Researcher: The site on VHS1019 protein is a largely helical surface where leucines and a phenylalanine lie among charged and polar side chains. A binder has to cover the greasy parts without stranding the charges. We start from a 63-residue minibinder.

Target: MQTLNEAVSEAVQELSVTKTRLELIHQLGKTCPTLSTPTATRVMAQGEADLFEALNALRANQYDAAAVKLNDVITKVNYLSDTLANSLNPVLQPGEEFASSLKNMIYSVRRDLARSHTNAREYGARLQ

Starting binder: VSRENWRPLTPAGRRIVRQAIAILEKLIRELEEAEARGEGTRESRQLLREVKRMARYLKDRLA

Predicted complex (target, then binder):
Amino acid sequence: MQTLNEAVSEAVQELSVTKTRLELIHQLGKTCPTLSTPTATRVMAQGEADLFEALNALRANQYDAAAVKLNDVITKVNYLSDTLANSLNPVLQPGEEFASSLKNMIYSVRRDLARSHTNAREYGARLQ
Amino acid sequence: VSRENWRPLTPAGRRIVRQAIAILEKLIRELEEAEARGEGTRESRQLLREVKRMARYLKDRLA
């Protein structure tokens, strides 16, 4: 059975890798017309900043603040996911491993953020 | 006749693929350095495997 401190430490490690995946999506997006627009670039940068703040909040045991920031990141990743779903970008064509890997990373980031948000709410509830 | 759905890369496409490889190789170095410092996790090692696979695929496209 995990203590709260152990659960939070593991969550910080997982979220740190999620932040790295978002940063990679951002950098690879520079090679992709769909993800290199000014709007998409700003959304990714804002998502990275929000995720950094969520990590800082978790490390400071500020779980409600972390949950707010995680929800902000989720909104931005939903934008990226929707943008890809409507894209005709050749890099994202079916059958190409690179395009499939990029989509999978975005879906994985979204899934991991949703889990992290739920966990932050539960950590906060344990303290109340 | 080549593989179904295969399209040769244009000169612009080759430049894009080289840029993507450079991005991936930079991250590979950073992840390997973190592993050497004892900072690796199950999640970061999985990411390292994924980015290496992507870089290999793209290098094969250039060959």

Modeller: Every structure and outcome here is a prediction, with nothing measured in an assay. Each mutant is compared with the reference, the best binder so far.

Researcher: The first mutant has Ile16Gln and Leu27Arg, in the binder's first helix. Ile16 rests on the target's Thr31, and Leu27 on its Thr20 and Leu24.

Modeller: It ranks better and becomes the reference. The pose shifts, Gln16 hydrogen-bonds to the Thr31 backbone, and Arg27 keeps the leucine's contacts while bonding to target Gln27. Either new bond could help.

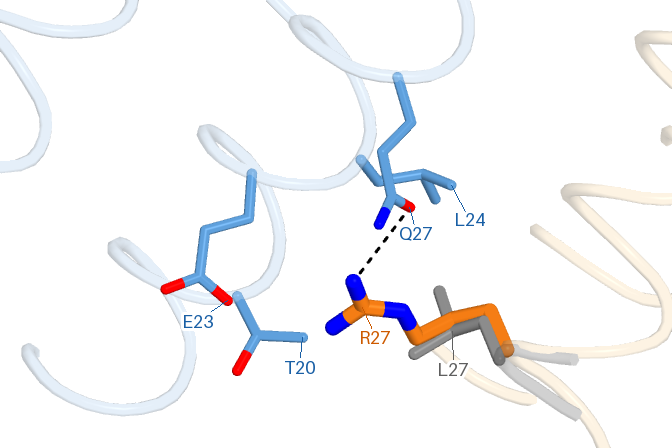
Leu27Arg near target Thr20, Leu24 and Gln27, with the old side chain gray, the new orange and the target blue. The close-ups each come from a single predicted structure, whose polar contacts are dashed; a bond that most other predictions lack is treated as absent in the text.

Researcher: What about Leu47Lys with Tyr57Leu, in the second helix? Leu47 lies against target Val17, Thr20 and Arg21, and Tyr57 against Glu97.

Modeller: That ranks far worse. No reliable pose emerges, so contacts cannot explain it, though lysine may suit a partly greasy patch beside arginine poorly.

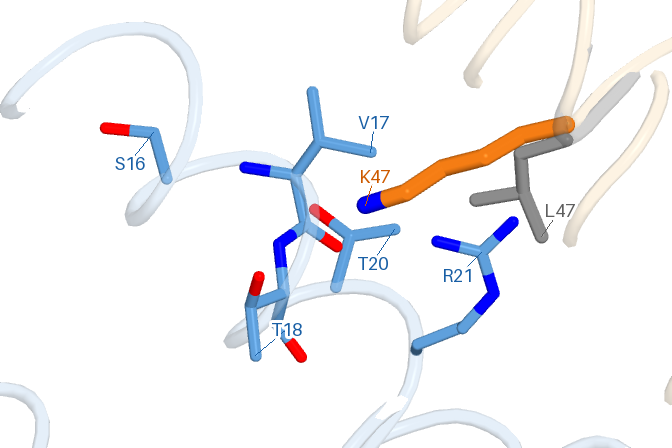
Leu47Lys laid onto the earlier pose, near target Val17, Thr20 and Arg21.

Researcher: And Ile23Ala with Arg27Gln? Ile23 covers target Gln27 and Leu28, while Arg27 has its hydrogen bond.

Modeller: The pair is predicted to weaken binding greatly. The pose moves, Ala23 hardly reaches the target, and binder Gln27 retains the packing without the bond. Lost hydrophobic bulk at 23 is a plausible cause.

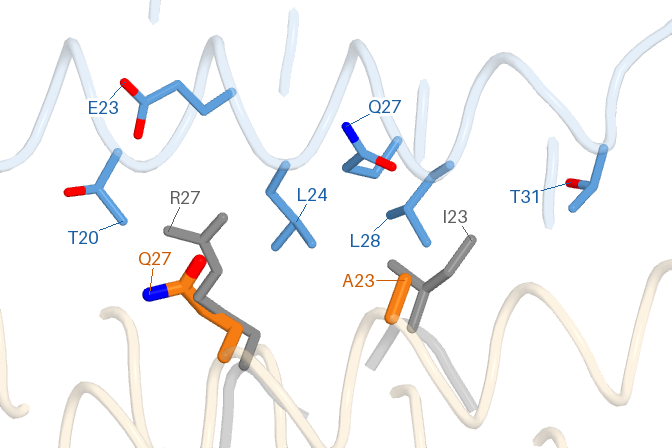
Ile23Ala and Arg27Gln near target Leu24, Gln27 and Leu28.

Researcher: Asn5Ser and Pro8Tyr change loop residues with no steady target contact.

Modeller: The calculation disfavors them. Ser5 grazes target Glu97 and Tyr8 grazes Pro94, while binder Arg27 loses contact with target Leu24. Removing proline may loosen the loop.

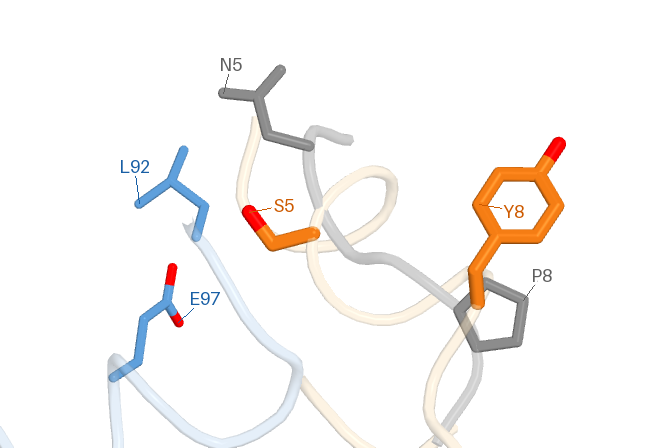
Asn5Ser and Pro8Tyr with target Leu92 and Glu97.

Researcher: How about Val1Met with Arg27Ser? Val1 has no regular partner, and Arg27 touches target Thr20, Leu24 and Gln27.

Modeller: This mutant is predicted to stabilize the complex, and both replacements carry forward. Met1 finds no lasting contact here, and Ser27 only brushes target Leu24. The contacts don't explain the gain, but arginine's hydrogen bond appears dispensable.

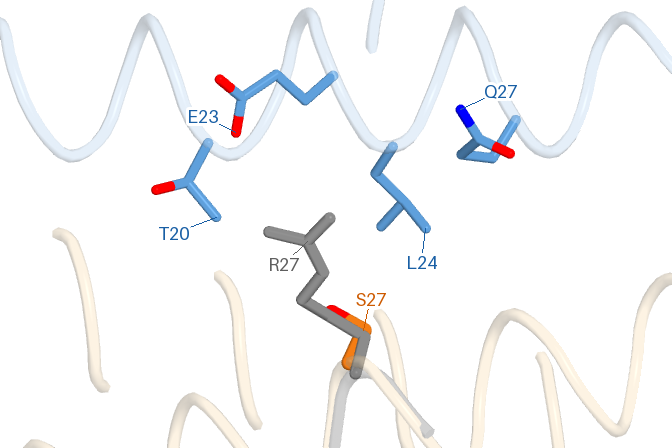
Arg27Ser near target Thr20, Leu24 and Gln27.

Researcher: Next are Leu9Phe, at a loop position without steady contact, and Gln16Trp, where glutamine leans on target Thr31.

Modeller: They rank far worse. Yet Trp16 hydrogen-bonds to Thr31's side chain and backbone and meets target Cys32, Leu92 and Phe98, while Phe9 skims Pro94. Either ring might be awkward to accommodate; extra contacts don't guarantee a better design.

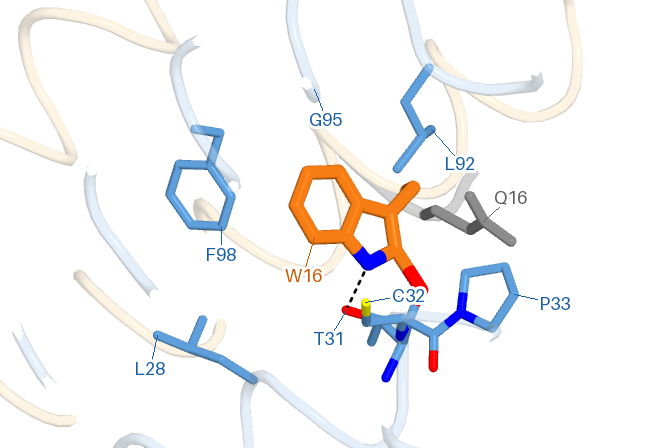
Gln16Trp among target Thr31, Cys32, Leu92 and Phe98.

Researcher: Suppose we take Gln16Thr with Glu43Ala. Gln16 contacts target Thr31, and Glu43 touches Val17 and the similarly charged Glu14.

Modeller: The ranking is about the same, so the reference stays. Thr16 scarcely meets Thr31, and Ala43 keeps only Val17. Relief from repulsion may offset the lost packing.

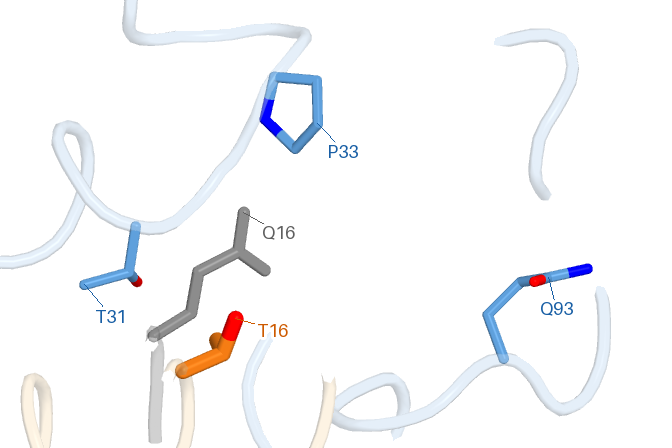
Gln16Thr near target Thr31, Pro33 and Gln93.

Researcher: What of Gln19Asn with Leu47Glu? Gln19 sits against target Thr31, and Leu47 against Val17, Thr20 and Arg21.

Modeller: These are predicted to destabilize the complex severely. In a different pose, Asn19 loses its contact and Glu47 forms a salt bridge with Arg21 in place of the leucine's packing. Both charges tried at 47 fare badly, suggesting a need for hydrophobic bulk, although neither comes alone.

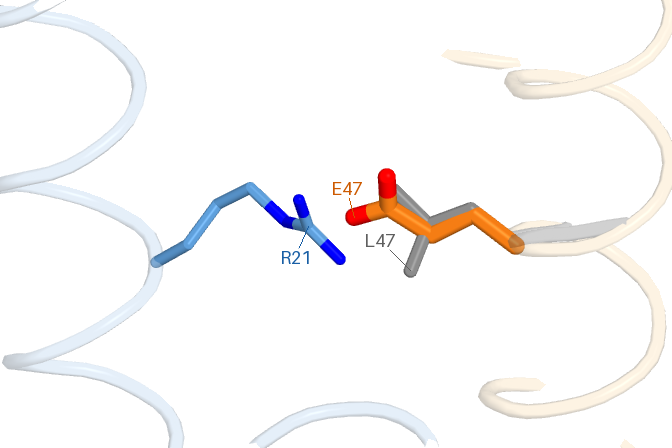
Leu47Glu and target Arg21, with the old binder laid onto the new pose.

Researcher: Gly13Gln and Ala22Arg alter first-helix residues that have no consistent target partner.

Modeller: Predicted binding is essentially unchanged. Neither new side chain engages the target, which probably explains the tolerance.

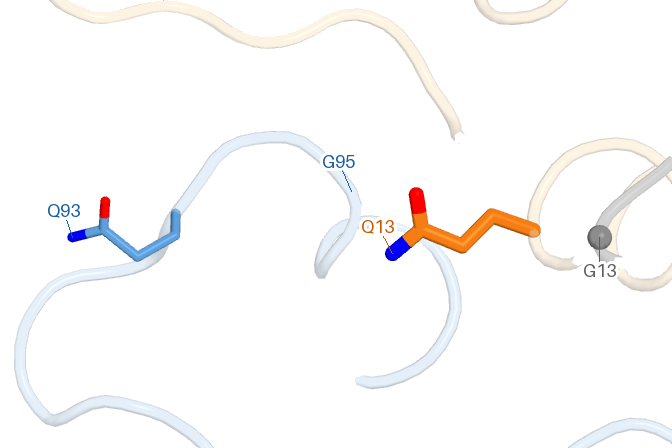
Gly13Gln with target Gln93 and Gly95.

Researcher: And Trp6Arg, in the loop, with Gly13Glu? Neither original residue holds a steady contact.

Modeller: The calculation has no real preference. Arg6 just reaches target Glu97, and Glu13 just reaches Gly95, likely too lightly to matter.

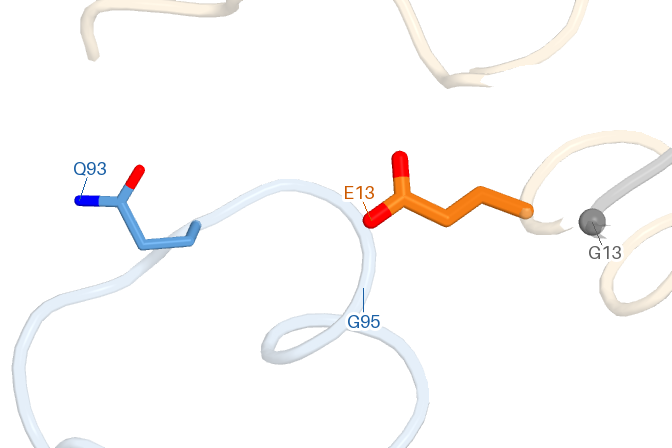
Gly13Glu with target Gln93 and Gly95.

Researcher: Now consider Ala20Arg and Glu43Lys. Ala20 touches target Phe98, and Glu43 still sits by Glu14 and Val17.

Modeller: This mutant is predicted to strengthen binding and becomes the reference. Arg20 keeps Phe98 and adds packing and hydrogen bonds to Thr31, including its backbone. Lys43 retains its neighbours, removes the repulsion with Glu14 and forms a salt bridge with target Asp112, despite the nearby positive Arg115. Both look useful, and their shares can't be separated.

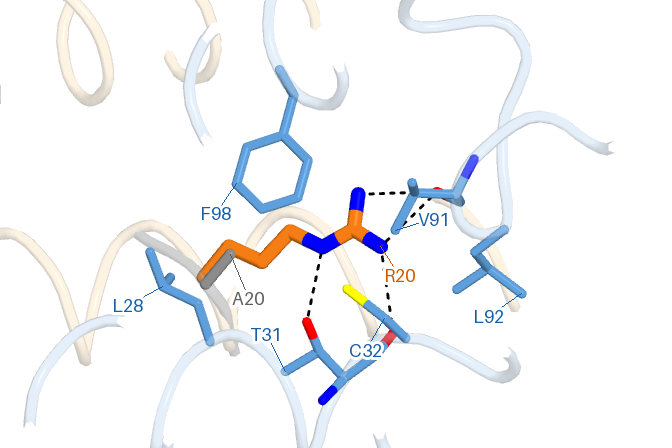
Ala20Arg near target Leu28, Thr31 and Phe98.

Researcher: What happens with Leu31Phe and Leu58Ile? Leu31 lightly touches target Thr20, and Leu58 rests against Phe98.

Modeller: They rank worse. Phe31 presses on Thr20 and Ile58 keeps Phe98, but binder Ser27 loses target Leu24 and binder Met54 loses Phe98. The altered shapes may disturb neighbouring packing.

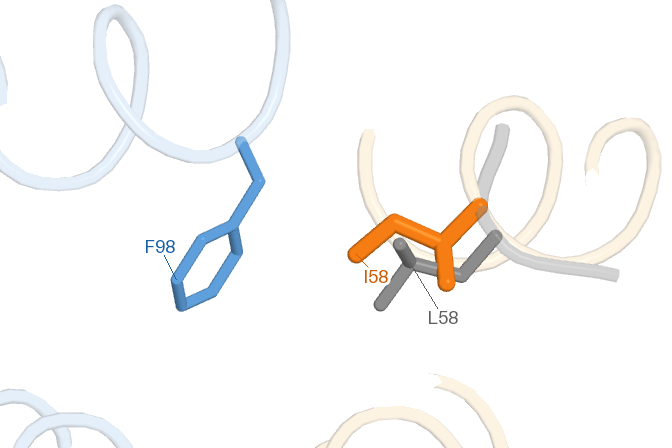
Leu58Ile beside target Phe98.

Researcher: Then there is Arg7Glu, at a loop position with no stable contact, with Leu58Asn, again at target Phe98.

Modeller: The mutant ranks about level with the reference. Glu7 stays unengaged and Asn58 makes only faint contact with Phe98, so the leucine's packing seems inessential.

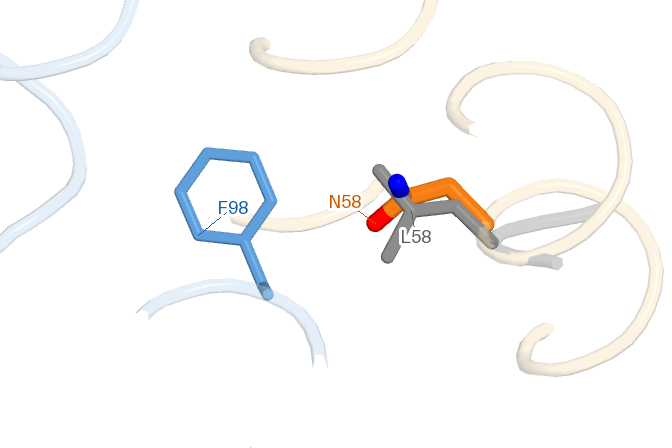
Leu58Asn beside target Phe98.

Researcher: How do Gln16Asn and Arg20Lys fare? Gln16 now only grazes target Thr31, while Arg20 bonds to it and touches Phe98.

Modeller: Little changes in predicted stability. Lys20 keeps the packing and the bond to Thr31's side chain, while Asn16 bonds to the backbone. The two seem to share arginine's job.

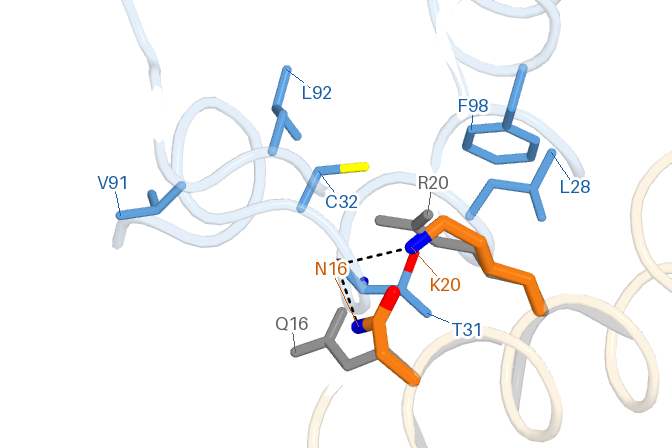
Arg20Lys and Gln16Asn near target Thr31 and Phe98.

Researcher: And Ser27Ala with Lys43Arg? Ser27 contacts target Leu24, while Lys43 lies along Glu14 and Val17 and pairs with Asp112.

Modeller: They are neither favored nor disfavored. Ala27 keeps Leu24, and Arg43 makes its salt bridge with Glu14 instead, still close to Arg115. Either acidic partner apparently serves.

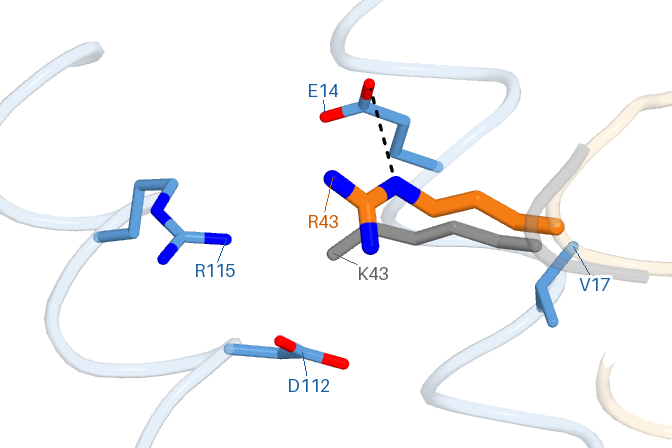
Lys43Arg among target Glu14, Val17, Asp112 and Arg115.

Researcher: What about Leu9Met with Glu50Pro? Leu9 lacks a steady contact, and Glu50 forms a salt bridge with target Arg21.

Modeller: The calculation disfavors this mutant. Neither new residue engages the target, and binder Met54 loses target Met105, though binder Val51 gains target Leu24. Proline removes the salt bridge and probably distorts the helix.

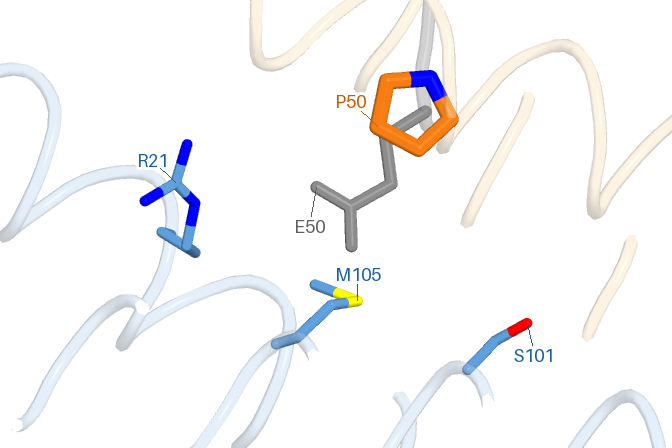
Glu50Pro with target Arg21, Ser101 and Met105.

Researcher: Which design is best overall?

Modeller: The one carrying Val1Met, Ile16Gln, Ala20Arg, Leu27Ser and Glu43Lys. It ranks far better than the start, with a confidently predicted interface in which Met1 now touches target Glu97.

Final binder: MSRENWRPLTPAGRRQVRQRIAILEKSIRELEEAEARGEGTRKSRQLLREVKRMARYLKDRLA

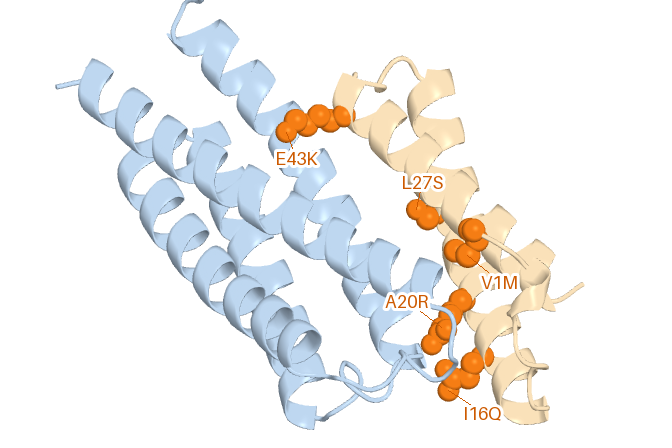
The final complex, with the target pale blue, the binder pale orange and side chains differing from the start as orange spheres.

Researcher: So what does this target want?

Modeller: Since the replacements come in pairs, single positions are inferences. The predictions favor a hydrophobic centre: binder Ile23 and Leu24 over target Leu28 and Leu24, Leu47 over Val17 and Thr20, and Met54 against Phe98 and Met105. Binder Tyr57 also lies against target Glu97.

Around that centre, they favor a long hydrogen-bond donor at binder position 20 for target Thr31, a positive side chain at 43 near Glu14 and Asp112, and glutamate at 50 for Arg21. A small residue suffices at 27, and 13, 22 and 58 tolerate polar ones. The changes to avoid are those in disfavored mutants, chiefly charge at 47, shrinking 23, proline at 50, and aromatic rings at 8, 9, 16 or 31.